# Minibinder variants against a bacterial flavodoxin-like domain-containing protein

The target is a flavodoxin-like domain-containing protein from bacteria.

Target sequence: MTQKVLVTYATRAGSTAEIAVAIGQTLTARGYKVEVKPVKQVASLAGYQAVILGSAIRMGNWLPEVVKFIEANQATLKSLPVALFTVHMLNADDDEANRVAREAYTARIRALLPEAPEVFFTGLMDFSRLSFLDRFIAKMVKAVEADQRDWEAIKHWAEAVSIG

Starting binder: GEEEKERIKKNQAEIKKLAKETDAQFKELIARLEKELKKLKAQGKSKENLKRRQETKWALEDAQEDYPMAKVIAKNALANPGYREIVWLM

Modelled complex:
């Protein structure tokens, strides 16, 4: 009766984790039993009836630990309802060029899990949260601090997502 | 033109400075995490100690993965004047 759902993610600055928590809270309100945790803390997929899987973007790609997690668990993930979310700052507009750029972020992920629907959420650029690597990247590209998170869009997606 | 060439030259100098500073910061972070892990391993194996060892080990692994990536990013940025248009962040 009560379906157990895993919301799991990779993050570097914490924004993706906060989005994952918001998704989990919405799914709990829908009546699911939800666990929210980073991929490195997931020992097994046994017992979950669905997985929501997400990552921040670095250098145009999902974070490597999530890719490794998918590769190690591909058969199980293909046998479950899975939905994907990507957290990014660039290429957010609705024009064709931006859509093509966003789709490039997840080309490898879609090859691994071709049946999983995906969504893109904009995130937070807060230099104080960045690792040395990400701050270096941010400074090189002259990124501007901004909070572009759309909590209503995140909630509405989680209210509607089909996970079983 | 001359304005574009000057901007590229300034940008490359800025990237070289950032890369040098970042290199020093990574070396310092990795050394600090290695020292902390060694210290934790010399202590007892309480539940809290083992948790801290695992957290420190994950942080060290992340830094060791990120350090060579910073070098690649800097190399690519210096080789490509339009570099920042390509790189994602977040």
């Amino acid at each position: 009766m009560t379906q157990k759902v895993l919301v799991t993610y990779a993050t570097r600055a914490g924004s993706t984790a906060e989005i994952a928590v918001a998704i989990g809270q919405t799914l709990t309100a829908r009546g699911y039993k939800v666990e929210v945790k980073p991929v490195k803390q997931v020992a097994s997929l046994a017992g979950y009836q669905a997985v929501i899987l997400g990552s921040a973007i670095r250098m145009g790609n999902w974070l490597p630990e999530v890719v490794k997690f998918i590769e190690a668990n591909q058969a199980t993930l293909k046998s479950l309802p899975v939905a994907l979310f990507t957290v990014h700052m660039l290429n957010a507009d609705d024009d064709e060029a931006n859509r093509v750029a966003r789709e490039a972020y997840t080309a490898r992920i879609r090859a691994l899990l071709p049946e999983a629907p995906e969504v893109f959420f904009t995130g937070l650029m807060d230099f104080s949260r960045l690792s040395f690597l990400d701050r270096f990247i941010a400074k090189m590209v002259k990124a501007v601090e901004a909070d572009q998170r759309d909590w209503e869009a995140i909630k509405h997606w989680a209210e509607a997502v089909s996970i079983g | 033109g001359e304005e574009e060439k000057e901007r590229i030259k300034k940008n490359q100098a800025e990237i070289k400075k950032l890369a040098k500073e970042t290199d020093a910061q990574f070396k310092e972070l990795i050394a600090r995490l290695e020292k902390e892990l060694k210290k934790l391993k010399a202590q007892g194996k309480s539940k809290e100690n083992l948790k801290r060892r695992q957290e420190t080990k994950w942080a060290l692994e992340d830094a060791q993965e990120d350090y060579p990536m910073a070098k690649v990013i800097a190399k690519n940025a210096l080789a490509n004047p339009g570099y920042r248009e390509i790189v994602w962040l977040m």

All structures and binding effects described here are computed predictions, not laboratory measurements.

## Round 1: L29->K

The binder mutation L29->K is predicted to destabilize the complex. L29, on helix 1, rests against target F132, and the lysine variant cannot be placed reliably on the target. A charged side chain is probably a poor substitute for leucine beside that aromatic ring. L29 stays.

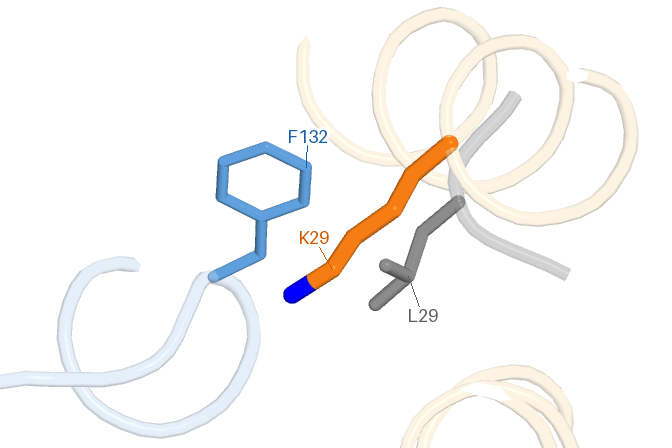
L29->K near target F132, with the old side chain in gray, the new one in orange and the target in blue. Here and below, any dashes link polar atoms that lie close in one sampled model; the text counts only contacts that most of the models share.

## Round 2: T22->R

T22->R, also on helix 1, is predicted to destabilize the complex severely. The compact threonine sits against target F136, while arginine yields no dependable bound model. Its length and charge are probably hard to accommodate against a phenylalanine, and T22 is retained.

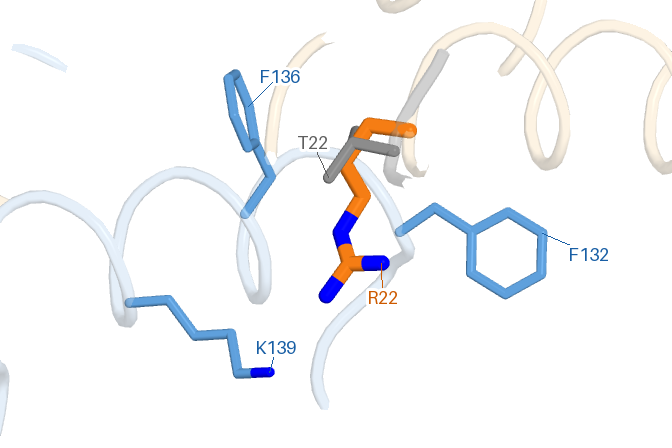
T22->R with target F132, F136 and K139.

## Round 3: A74->V

On helix 2, A74->V is predicted to destabilize the complex. A74 touches target F136, and the variant's binding geometry is uncertain. Both side chains are nonpolar, so size or shape is the likelier problem: branched valine needs more room and suits a helix less well. The starting binder remains the best design so far.

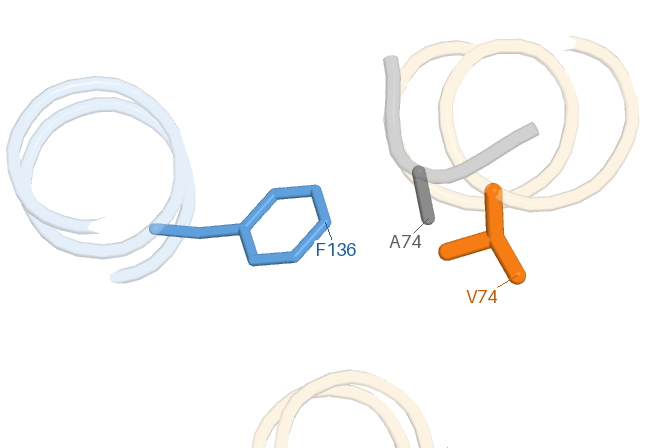
A74->V beside target F136.

## Round 4: M69->V

M69->V is predicted to leave the stability of the complex about the same. Either side chain reaches target L133 from helix 2, although binder A19 loses its contact with target F136 in the variant. A shorter hydrophobic residue seems adequate here, but it offers no advantage and M69 stays.

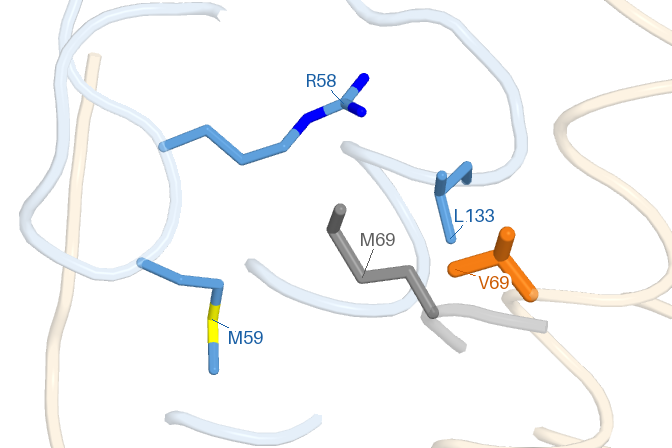
M69->V with target R58, M59 and L133.

## Round 5: L18->F + Y83->E

Together, L18->F + Y83->E are predicted to destabilize the complex. L18 on helix 1 lies against target F136, K139 and M140, and Y83 on helix 3 also meets M140. The double mutant has no reliable bound structure. Phenylalanine might crowd the site, or glutamate might remove useful nonpolar contact, but the effects cannot be separated. Neither mutation is kept.

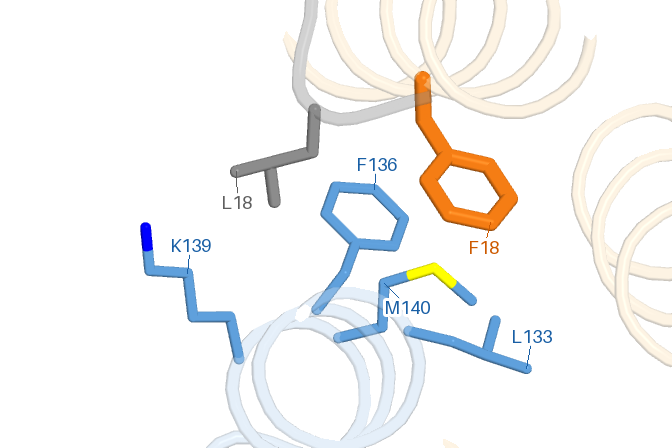
L18->F among target L133, F136, K139 and M140.

## Round 6: F26->L + L89->R

The pair F26->L + L89->R is predicted to stabilize the complex greatly. On helix 1, F26 contacts target F132 and L133, whereas leucine keeps only F132. In the binder's terminal loop, L89 merely grazes target I57, M89 and L90, while R89 makes a backbone hydrogen bond to target N91. Binder T22 also gains contact with target F132, and binder R84 with target M140.

A smaller residue at 26 may let the helix settle differently, and arginine may suit a loosely packed loop position better than leucine. Neither can take the credit alone, and both carry forward.

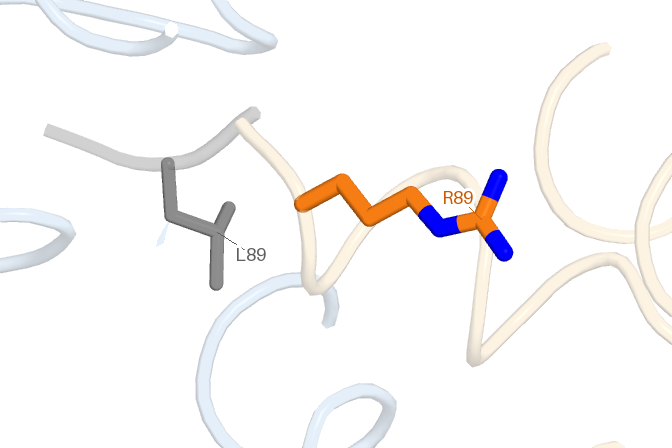
L89->R, with the old binder overlaid on the new pose and no target residue near enough to draw.

## Round 7: R84->K

R84->K is predicted to neither stabilize nor destabilize the complex appreciably. From helix 3, R84 touches target M140, V141 and K142, bringing its positive charge close to that of K142. Lysine makes no persistent target contact, and binder Y83 loses target M140. Lost packing and reduced repulsion may roughly cancel. The mutation is not adopted.

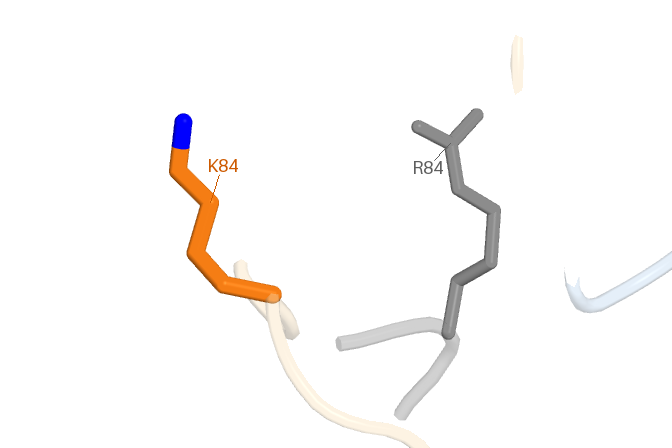
R84->K, with the old binder superimposed on the new pose and no target residue within drawing range.

## Round 8: D66->G

D66->G is predicted to destabilize the complex by a wide margin. D66, on helix 2, forms a salt bridge with target R58 and leans on target L133. No trustworthy bound arrangement emerges with glycine, which has no side chain to supply either interaction and may also loosen the helix. D66 stays.

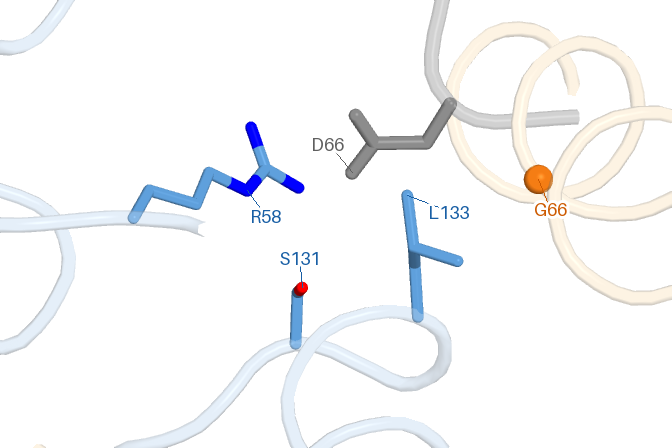
D66->G with target R58, S131 and L133.

## Round 9: L26->K

Back on helix 1, L26->K is predicted to destabilize the complex sharply. Leucine packs against target F132, and the lysine variant has no well-defined placement. As at binder position 29, the likely reason is that this ring favors a nonpolar neighbor over a charged one. L26 is retained.

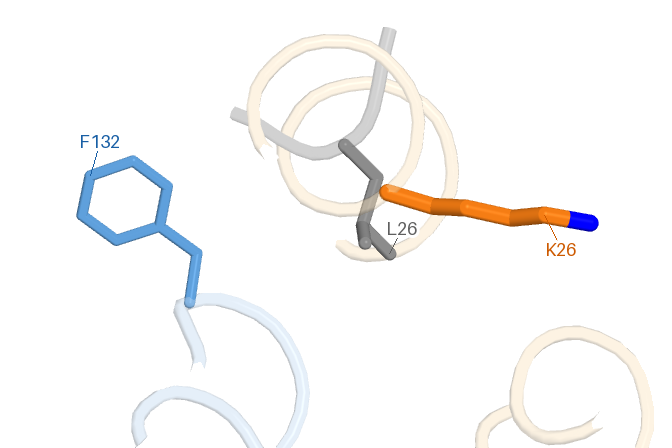
L26->K beside target F132.

## Round 10: L18->E + M69->Y

Combining L18->E + M69->Y is predicted to destabilize the complex. L18 touches target F136 and K139; glutamate keeps the F136 contact and forms a salt bridge with K139. On helix 2, methionine's packing against target L133 dwindles to a glancing contact with tyrosine. Binder W58 also picks up target K40.

A poor fit of the rigid tyrosine ring could outweigh the new charge pair, though this round alone cannot show that. The pair is dropped.

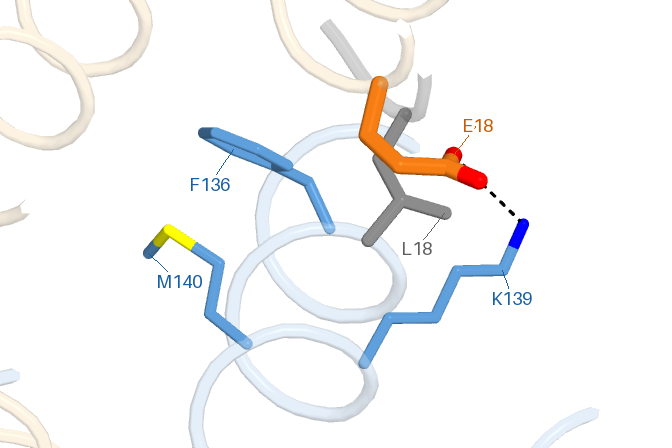
L18->E with target F136, K139 and M140.

## Round 11: R84->P

R84->P is predicted to stabilize the complex and gives the best design so far. Of arginine's contacts with target M140, V141 and K142, proline keeps only M140, while binder W58 gains target K40. Proline is usually costly within a helix, but removing a positive charge near K142 while preserving nonpolar contact may more than compensate.

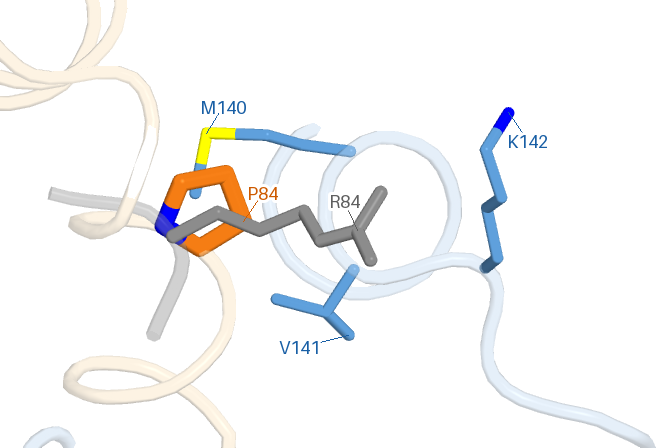
R84->P near target M140, V141 and K142.

## Round 12: P84->L

At the same position, P84->L is predicted to stabilize the complex further and is carried forward. Like proline, leucine rests on target M140, but contacts shift elsewhere. Binder E61 replaces D62 as the salt-bridge partner of target K40, binder M69 gains target M59, and binder W88 gains target I137. Binder I73 loses target F136 and M140.

Leucine plausibly keeps the benefit of an uncharged side chain while fitting a helix better. Both nonpolar residues tried here outperform arginine, which lysine only matches.

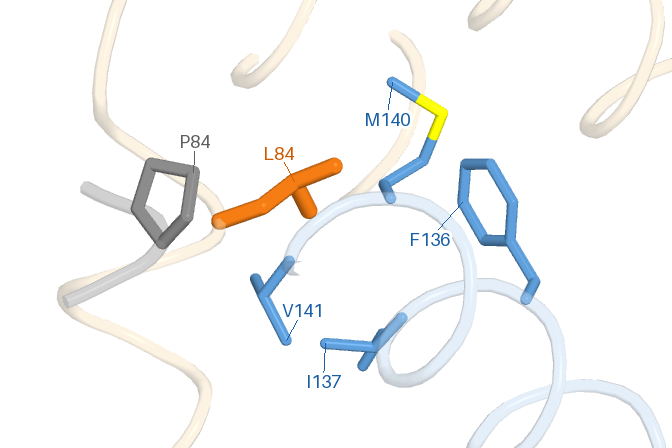
P84->L among target F136, I137, M140 and V141.

## Round 13: W88->R

With W88->R, the predicted stability of the complex is essentially unchanged. W88 on helix 3 spreads across target M125, I137, A138, V141 and A143. Arginine retains only V141, adding a hydrogen bond to its backbone. Binder D62 regains its salt bridge with target K40 and binder I73 regains target F136 and M140, while binder M69 and R89 lose target M59. These gains and losses may balance out. W88 stays.

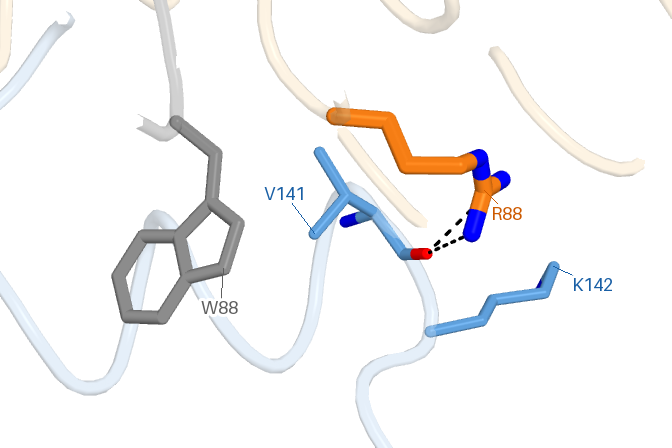
W88->R with target V141 and K142, the old binder overlaid on the new pose.

## Round 14: L18->E

On its own, L18->E is predicted to stabilize the complex, and it joins the best design so far. Glutamate preserves leucine's contacts with target F136, K139 and M140 and adds a salt bridge to K139, although binder M90 loses target D134. Its methylene groups apparently supply enough packing while its carboxylate pairs with the lysine.

This points to M69->Y as the liability in round 10, with the caveat that binder position 84 has changed since then.

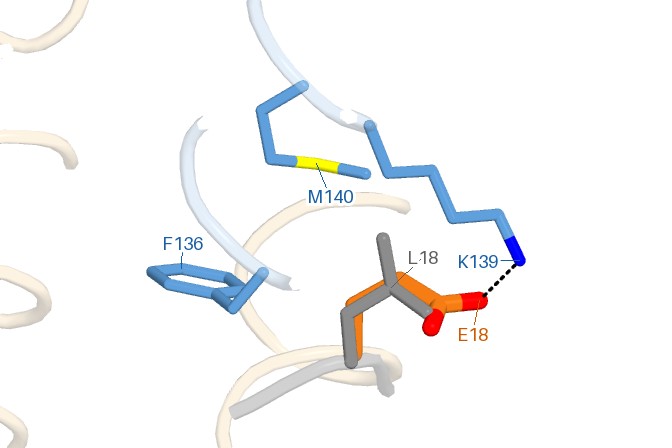
L18->E beside target F136, K139 and M140.

## Round 15: W88->N

W88->N is predicted to destabilize the complex. Tryptophan's broad footprint shrinks to target V141, plus a backbone hydrogen bond to target N91. Binder E14 and D62 gain salt bridges with target K142 and K40, and binder I73 regains target F136. However, binder E18 loses its packing against target K139, binder D66 its hydrogen bond to target S131, and binder M69 its contact with target M59.

Since arginine is tolerated here, asparagine may simply be too short. W88 is retained.

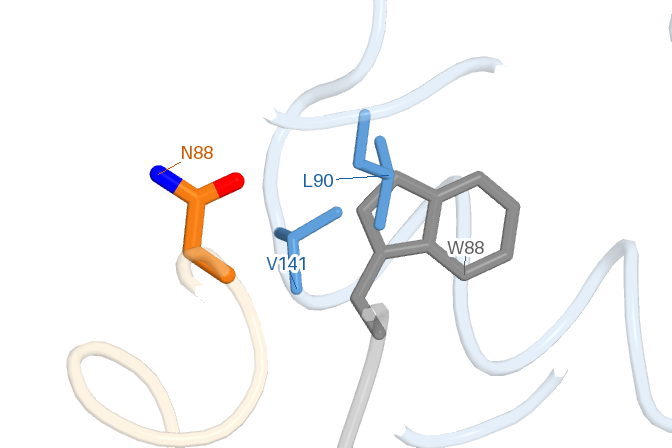
W88->N with target L90 and V141, the old binder superimposed on the new pose.

## Round 16: I73->V + M90->Q

The double mutation I73->V + M90->Q is predicted to destabilize the complex. On helix 2, valine keeps isoleucine's contacts with target L133 and I137 but no longer reaches target M59. At the binder's end, M90 pairs backbone to backbone with target M89 and L90. Glutamine instead touches target M59 and makes backbone hydrogen bonds to target G60 and H88. Binder R89 trades target M59 and G60 backbone bonds for a bond to target Y105, and binder W88 gains target L90.

Either the shorter valine or the rearranged loop could be responsible, and neither mutation is kept.

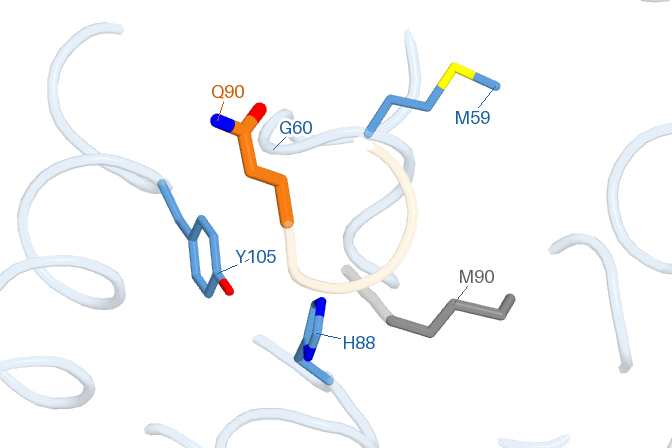
M90->Q with target M59, G60, H88 and Y105, the old binder overlaid on the new pose.

## The best design and what the target wants

The best design overall carries L18->E + F26->L + R84->L + L89->R, a combination predicted to stabilize the complex greatly relative to the start.

Final binder: GEEEKERIKKNQAEIKKEAKETDAQLKELIARLEKELKKLKAQGKSKENLKRRQETKWALEDAQEDYPMAKVIAKNALANPGYLEIVWRM

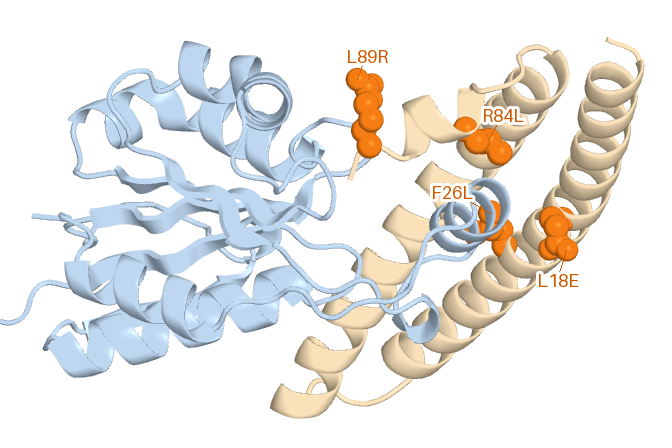
The final complex, with the target in pale blue, the binder in pale orange and side chains that differ from the start as orange spheres.

The predictions favor mostly nonpolar coverage of the target's helical patch of F132, L133, F136, I137, M140 and V141. On the binder, that means leucines at 26 and 29, small residues at 22 and 74, methionine or valine at 69, and leucine at 84. Binder I73 adds hydrophobic packing, and position 88 does best with a large side chain, either tryptophan or arginine.

Around this patch, the models favor acidic residues facing the target's positive charges: binder E18 with target K139, D66 with target R58 and, though never mutated here, E61 with target K40. Binder R89 and M90 add backbone hydrogen bonds to target loops.

The predictions argue against lysine at binder positions 26 and 29, arginine at 22, valine at 74, glycine at 66, asparagine at 88 and a positive charge at 84. Tyrosine at 69 is also suspect, though it is never tested alone.